Researcher: How does a nanobody grip a surface crowded with carboxylates, with only scattered hydrophobic and basic side chains among them? That is the problem at this site on a DUF2513 domain-containing protein from Ignavibacteriota.

The target sequence is: MKRDYDLIRFILIDVEADVDEWSDAVNQQAKAEYDVINGHVELLVDHGELKYPTDNKGQYDVLIDGTWIPSLCKLTMEGHDLLGNIRNPSIFKKIKQKVENIGGQVSLEIFKTVAAETFKSAVGIS

The starting nanobody is: QVQLQESGGGLVQAGGSLRLSCAASGSIEGIEYTTWYRQAPGKQREWVATMYKSGSKVYASSVEGRFTLSRDNAKNTVYLQMNSLKPEDTAVYYCNLKARKQDYWGQGTQVTVSS

Modelled complex:
């Protein structure tokens, strides 16, 4: 699955807002393809930016059709830190430009590093 | 009993600017976010930008860098500053306020950008 960092930003903002349904920002970015949204949510949960309840077998408590429920997603500390670095649209644009210069498809860890460094530079912290 | 009123639309030349306002009257509990949509003749309504209660702002790619959200909490008003307007921005602009129990819609304001 190709990682869409615009979609990741929109998902994190929706989770912070505790939405009952994914916003039009999320749905439009994913072109209403639910497997794209669900895949990005799973990536964030597996990587530790989000947490999500599991059933008694240790499997994620998703709907039968594989749908992740937005109101059951919660930001972890790592999720809050990432969102803090990418929330501002102007800073996020700079982060995307740097990622494009590296080759456009970087791991979430590299993305988080670029985001943190870009945020520090934008607010004048060395 | 909540009412939304858009204003600030009009006719402007390409490259110009307009500021749209979405003013809410009445008492609203559980506000999640306020969204601007637009609809050109013969086209489907499209998402433009969303202002979250937290102050987070998200923009459609077609307007990012040109449009800016802001708000005045004392006036219960969300603003859409539209700069560098293009003829393809011509549309009726609607605001929608999403609350936990229901959505609220304004009547729309016409924006026309001439070349």
């Amino acid at each position: 699955m190709k990682r869409d960092y615009d979609l990741i930003r929109f998902i994190l903002i929706d989770v912070e807002a505790d939405v009952d349904e994914w916003s039009d920002a999320v749905n439009q970015q994913a072109k209403a393809e639910y497997d794209v949204i669900n895949g990005h949510v799973e990536l964030l949960v597996d990587h530790g930016e989000l947490k999500y309840p599991t059933d008694n077998k240790g499997q994620y408590d998703v709907l039968i059709d594989g749908t992740w429920i937005p109101s059951l997603c919660k930001l972890t500390m790592e999720g809050h830190d990432l969102l803090g670095n990418i929330r501002n649209p102007s800073i996020f644009k700079k982060i995307k430009q740097k990622v494009e210069n590296i080759g456009g498809q970087v791991s979430l860890e590299i993305f988080k590093t670029v985001a943190a460094e870009t945020f520090k530079s934008a607010v004048g912290i060395s | 009993q909540v009412q939304l009123q858009e204003s600030g639309g009009g006719l402007v030349q390409a490259g110009g600017s307009l500021r749209l306002s979405c003013a809410a009257s009445g008492s609203i509990e559980g506000i999640e976010y306020t969204t601007w949509y637009r609809q050109a003749p013969g086209k489907q309504r499209e998402w433009v930008a969303t202002m979250y209660k937290s102050g987070s702002k998200v923009y459609a790619s077609s307007v990012e860098g040109r449009f800016t959200l802001s708000r005045d909490n004392a006036k219960n008003t969300v603003y859409l500053q539209m700069n560098s307007l293009k003829p393809e921005d011509t549309a009726v602009y609607y605001c929608n306020l999403k609350a936990r129990k229901q959505d609220y819609w304004g009547q729309g304001t016409q924006v026309t950008v001439s070349s």

Modeller: The starting binder lays framework Trp47 against target Phe10, Asp24, Ala25 and Gln28, while its CDR2 loop meets target Ile13 and its neighbours. Numbering is sequential along each chain, not by an antibody scheme. All structures and binding effects here are computed rather than measured, and may be mistaken.

Researcher: The starting sequence is our working design. What does E32Y in CDR1 do?

Modeller: It is expected to hurt badly. Binder Glu32 only grazes target Asp18 and Val19, and with tyrosine there, no reliable binding pose emerges. Those slight contacts don't explain the setback.

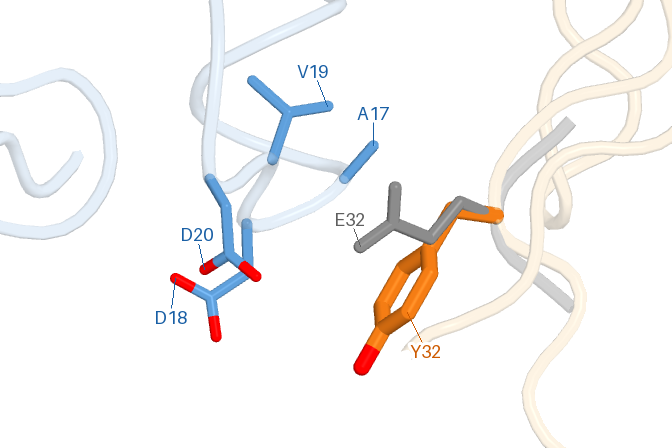
E32Y is overlaid on the earlier pose, with the old side chain gray, the new one orange, and target Ala17, Asp18, Val19 and Asp20 blue. Each close-up shows one of several predicted models, with close polar atoms joined by dashes; the text goes by what most predictions agree on, which may be fewer bonds.

Researcher: What about E32Y/K101G, which also changes CDR3?

Modeller: The pair is expected to help, and becomes the working design. Binder Tyr32 now rests on target Val19 and Asp20. Binder Lys101 had no lasting contact, and glycine only brushes target Asp20. Since K101G is the sole difference from the previous trial, it may give the loops the room or flexibility to seat the tyrosine.

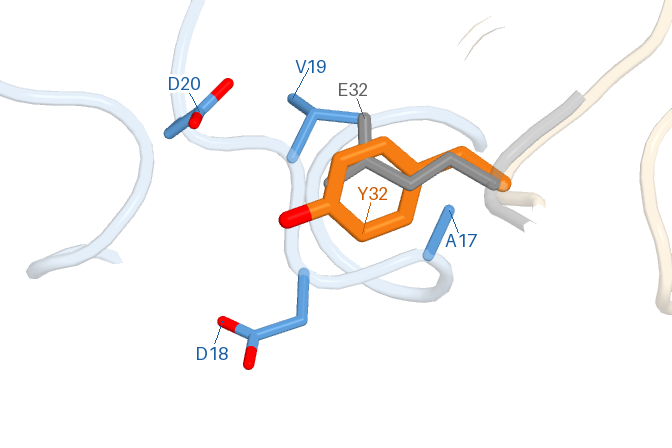
E32Y is shown beside target Ala17, Asp18, Val19 and Asp20.

Researcher: And T34M, in CDR1?

Modeller: That is expected to hurt. Neither threonine nor methionine holds onto the target. Binder Tyr32 gains packing on target Asp18, and binder Arg100 a salt bridge to target Asp20, so the contacts don't account for it. Perhaps the longer side chain disturbs the nanobody itself.

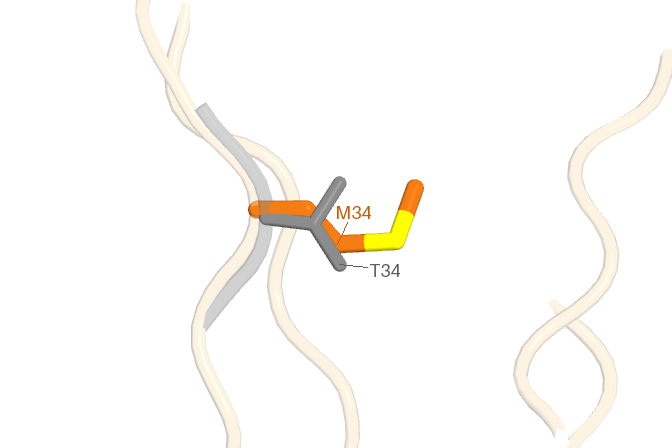
T34M is shown with no target residue near enough to draw.

Researcher: How does Y32D/K57D fare, spanning CDR1 and CDR2?

Modeller: It is predicted to hurt. Binder Asp32 gives up the ring's packing on target Val19 and Asp20, and binder Tyr33 leaves target Ser23. Binder position 57 keeps its backbone hydrogen bond to target Arg9, while binder Glu64 gains a salt bridge to target Lys96 but approaches like-charged Asp6. Lost CDR1 packing is a plausible cause, though neither mutation is isolated.

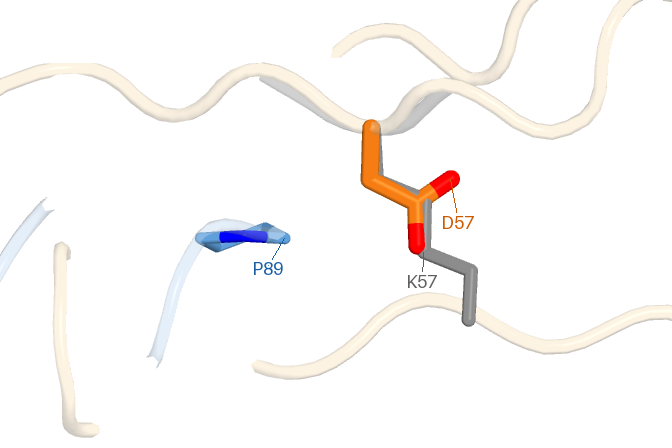
K57D is shown near target Pro89.

Researcher: What happens with K57W/R100N, in CDR2 and CDR3?

Modeller: Expect it to hurt a great deal. Binder Lys57 bonded through the backbone to target Arg9, and binder Arg100 formed a salt bridge with target Asp18. The variant cannot be placed reliably. Added bulk or the loss of a positive charge beside an acidic loop could be responsible.

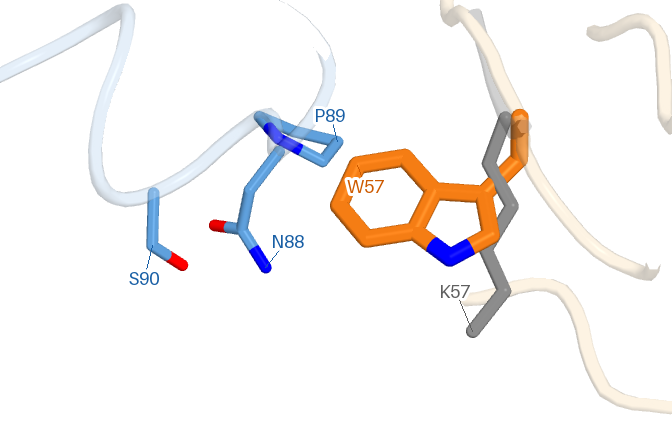
K57W is overlaid on the earlier pose near target Asn88, Pro89 and Ser90.

Researcher: What about Y52G, in CDR2?

Modeller: This mutation is expected to hurt severely. Binder Tyr52 lies against target Ile13, Asp14 and Ala17 and hydrogen-bonds to Asp14 and Ser23. Glycine offers neither a ring to cover the helix nor a hydroxyl for polar partners, which probably explains why no convincing complex remains.

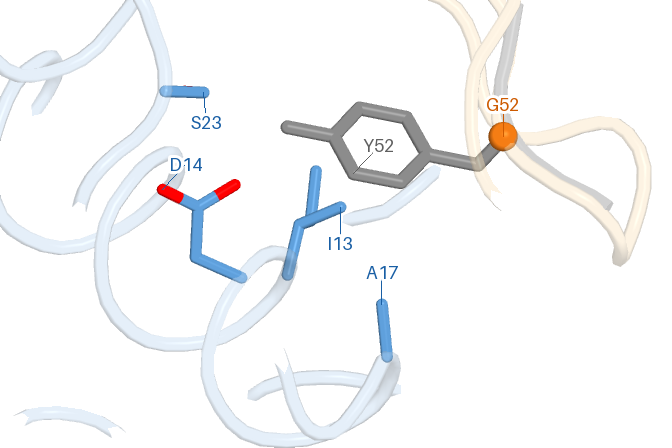
Y52G is overlaid on the earlier pose with target Ile13, Asp14, Ala17 and Ser23.

Researcher: And Y52P/G101V?

Modeller: It too is predicted to hurt greatly, leaving the pose uncertain. Proline cannot reproduce binder Tyr52's hydrogen bonds and constrains the backbone, while valine adds bulk where glycine skimmed target Asp20. Losing the tyrosine could suffice, so valine's share is unknown.

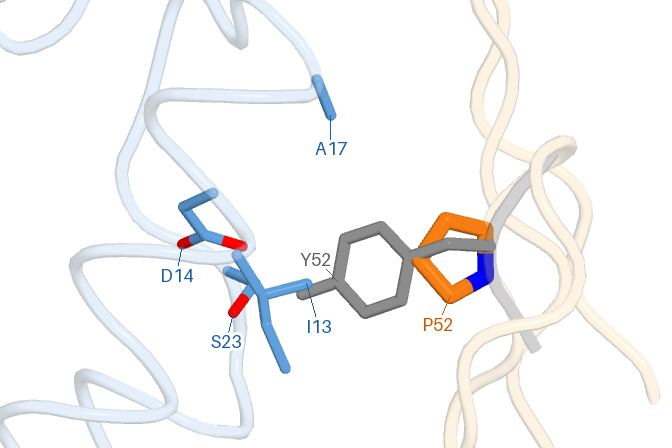
Y52P is overlaid on the earlier pose with target Ile13, Asp14, Ala17 and Ser23.

Researcher: What does Y59T do, at the end of CDR2?

Modeller: It is expected to hurt. Binder Tyr59 leans on target Pro89, whereas threonine makes no persistent contact. Aromatic faces pair well with proline rings, and threonine is probably too short to reach.

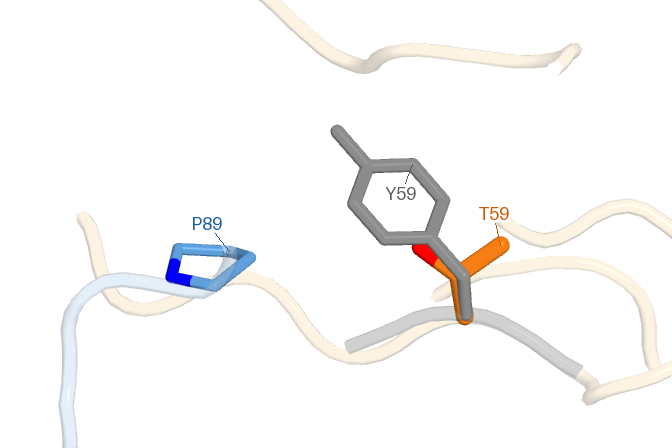
Y59T is shown beside target Pro89.

Researcher: Back in CDR1, how about Y32N?

Modeller: That is expected to hurt sharply. Packing on target Val19 and Asp20 gives way to a faint touch on Ala17. Binder Tyr33 also loses target Ser23, and binder Trp47 loses target Phe10, suggesting that the ring steadies more than its own patch.

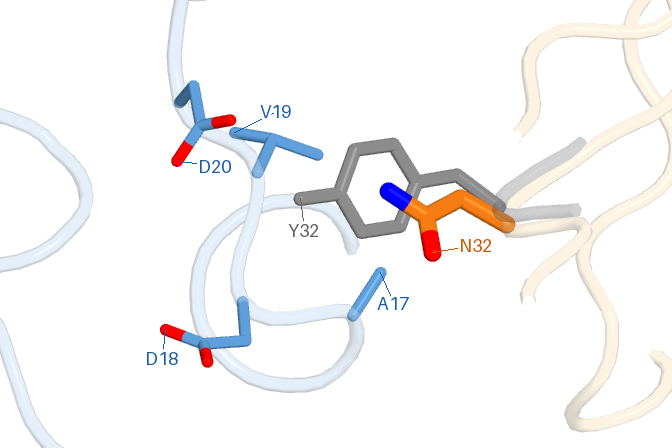
Y32N is shown with target Ala17, Asp18, Val19 and Asp20.

Researcher: What comes of Y32R/Y52D?

Modeller: Together they are predicted to hurt heavily, and no dependable pose emerges. The binder loses one ring from target Val19 and Asp20 and another from target Ile13, Asp14 and Ala17. Arginine might suit the acidic loop, but the new aspartate could repel target Asp14. Their effects can't be separated.

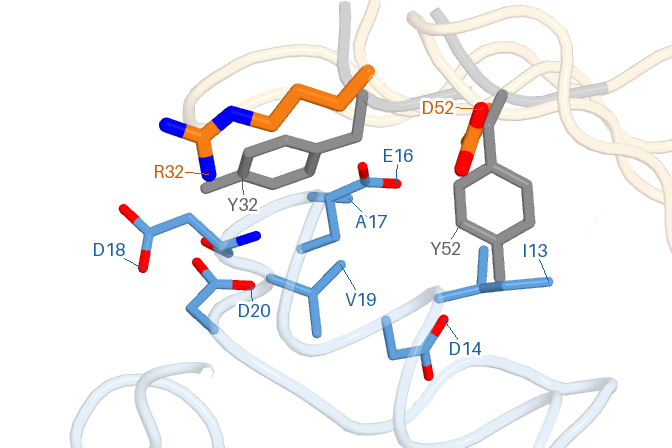
Y32R/Y52D is overlaid on the earlier pose near target Ile13, Asp14 and Glu16 through Asp20.

Researcher: And Y33F/S56P, in CDR1 and CDR2?

Modeller: Expect these to hurt badly. Binder Tyr33 sat against target Val19 and Ser23, and binder Ser56 against target Ile13 and Arg87, hydrogen-bonding to the arginine. The variant has no trustworthy placement. Either missing hydroxyl, or proline's rigidity, might be the cause.

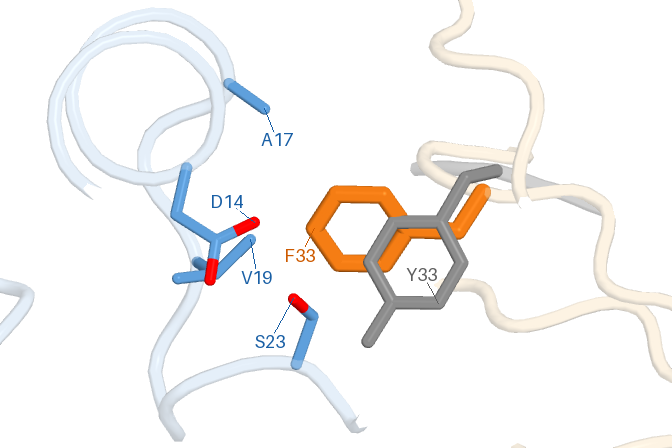
Y33F is overlaid on the earlier pose with target Asp14, Ala17, Val19 and Ser23.

Researcher: What about Y32E/S56E?

Modeller: This pair is expected to hurt greatly. Binder Glu32 retains packing on target Val19 and Asp20 and bonds to the latter's backbone, but brings like charges together. Binder Glu56 trades serine's contacts for a salt bridge to target Arg87, close to target Glu16. Binder Lys57 and Tyr59 also lose target Arg9 and Pro89, respectively. Repulsion and lost contacts may outweigh the new bonds.

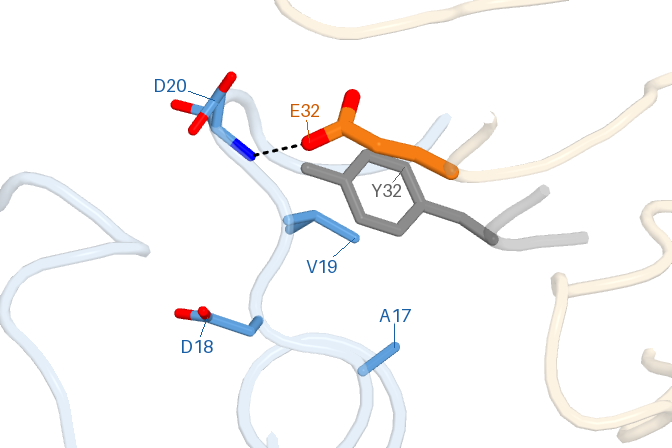
Y32E is shown with target Ala17, Asp18, Val19 and Asp20.

Researcher: How does S56T/G101K do?

Modeller: It is predicted to hurt severely, for reasons the contacts don't reveal. Threonine keeps serine's interactions with target Ile13 and Arg87, and lysine, like glycine, just grazes target Asp20. Binder Lys101 also accompanied Tyr32 in the first trial, which makes it a suspect without clearing threonine.

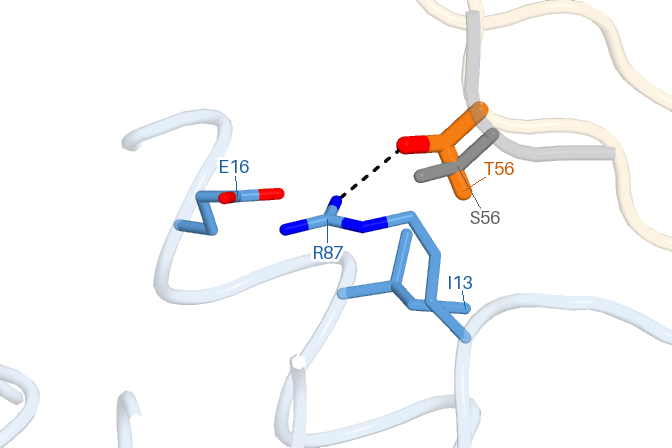
S56T is shown with target Ile13, Glu16 and Arg87.

Researcher: And S54Y/S56D, both in CDR2?

Modeller: They are expected to hurt a lot. Binder Ser54 hardly reached target Glu16 and Arg87; tyrosine hydrogen-bonds to both and takes over binder Ser56's packing on target Ile13 and Arg87. Binder Asp56 instead meets target Pro89 and forms a salt bridge with Arg9. The nanobody shifts, making new CDR1 contacts, but its Tyr32 loses target Val19 and its Trp47 loses target Phe10 and Ala25. That hydrophobic packing may be worth more than the gains.

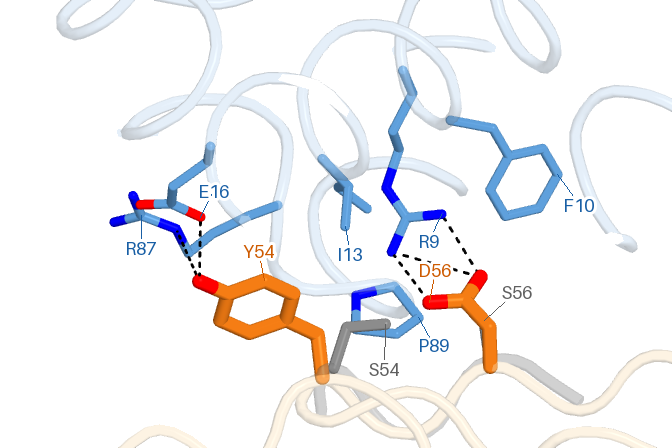
S54Y/S56D is shown with the old binder overlaid on the new pose, near target Arg9, Ile13, Glu16, Arg87 and Pro89.

Researcher: What does Y52W/Y59F give?

Modeller: It is expected to hurt markedly, with no reliable complex. Tryptophan is larger and lacks the hydroxyl of binder Tyr52, so it may fit poorly among target Ile13, Asp14, Ala17 and Ser23. Phenylalanine could in principle still cover target Pro89, but this trial can't establish that.

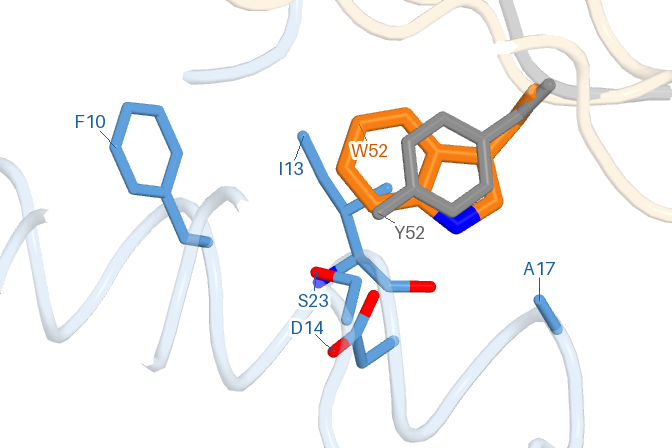
Y52W is overlaid on the earlier pose with target Phe10, Ile13, Asp14, Ala17 and Ser23.

Researcher: What about K98N, in CDR3?

Modeller: Expect it to hurt greatly. Binder Lys98 only brushes target Glu21, yet with asparagine the pose becomes uncertain. So light a contact explains little, although the positive charge may attract this acidic surface from a distance.

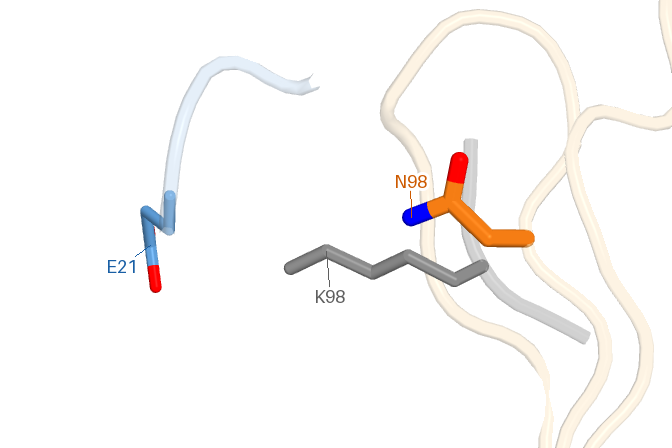
K98N is overlaid on the earlier pose beside target Glu21.

Researcher: And K57E, in CDR2?

Modeller: That is expected to help, and it joins the working design. The backbone hydrogen bond to target Arg9 persists, while binder Ser56 stops packing against target Arg87 but keeps its hydrogen bond. The contacts don't explain the gain. A negative charge may suit the region around these target arginines; the earlier K57D came with Y32D, so it was no clean test of that.

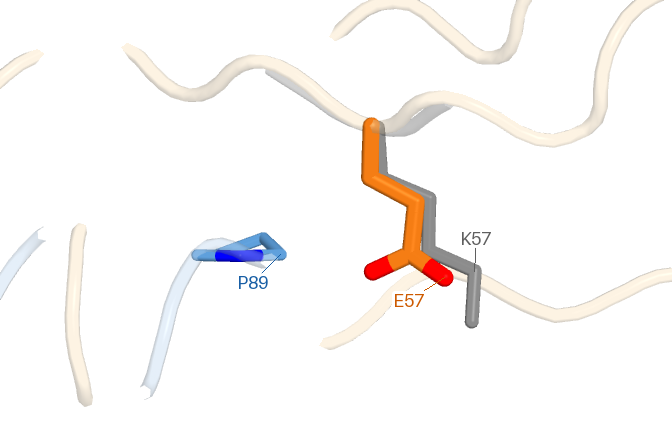
K57E is shown near target Pro89.

Researcher: How does Y59L fare on that design?

Modeller: It is predicted to hurt badly. The ring's packing on target Pro89 is replaced by a glancing contact with Phe10. Binder Glu57 now meets target Pro89 and binder Ser56 packs against target Arg87 again, but binder Lys98 loses the working design's salt bridge to target Glu21. As with threonine, a nonaromatic side chain seems a poor substitute.

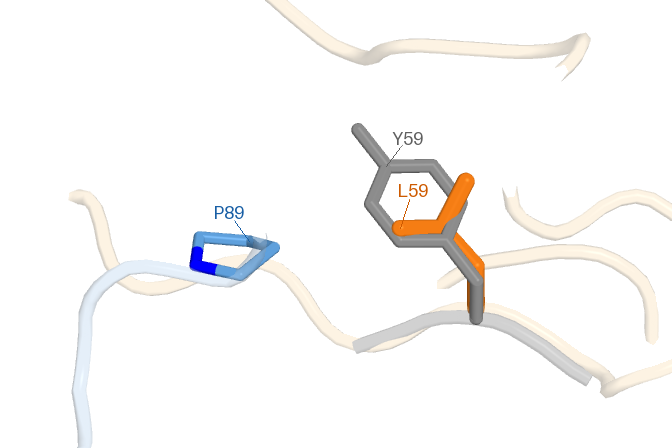
Y59L is shown beside target Pro89.

Researcher: Which design comes out best overall?

Modeller: The one carrying E32Y/K57E/K101G. Together these mutations are expected to help greatly relative to the start, and the interface is modelled with confidence.

Its sequence is: QVQLQESGGGLVQAGGSLRLSCAASGSIEGIYYTTWYRQAPGKQREWVATMYKSGSEVYASSVEGRFTLSRDNAKNTVYLQMNSLKPEDTAVYYCNLKARGQDYWGQGTQVTVSS

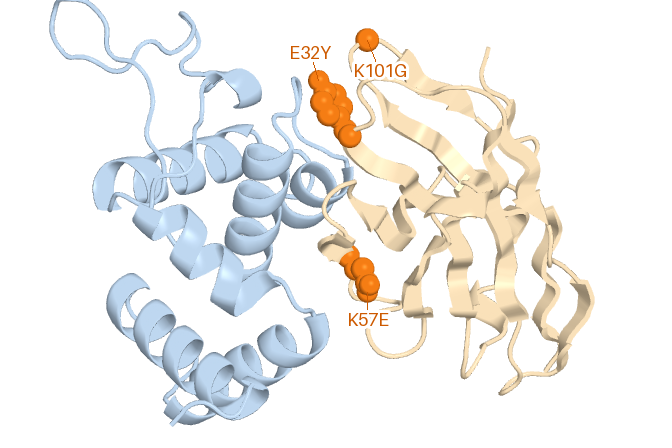
The whole final complex shows the target pale blue and the binder pale orange, with side chains that differ from the start as orange spheres.

Researcher: So what does this target want from a binder?

Modeller: The predictions favor tyrosines on its small hydrophobic patches: binder Tyr52 over target Ile13 and Ala17 with hydrogen bonds to Asp14 and Ser23, binder Tyr59 on target Pro89, and binder Tyr32 on target Val19 and Asp20, provided glycine accompanies it at 101. Binder Trp47, Tyr37 and Val58 cover the region around target Phe10 and Asp24, though no trial varies them.

They also favor a small serine at binder position 56, glutamate at 57, and lysine at 98 facing target Glu21. They argue against removing the tyrosine rings, crowding carboxylates against the target's acidic stretch, and gaining polar bonds at the cost of existing packing.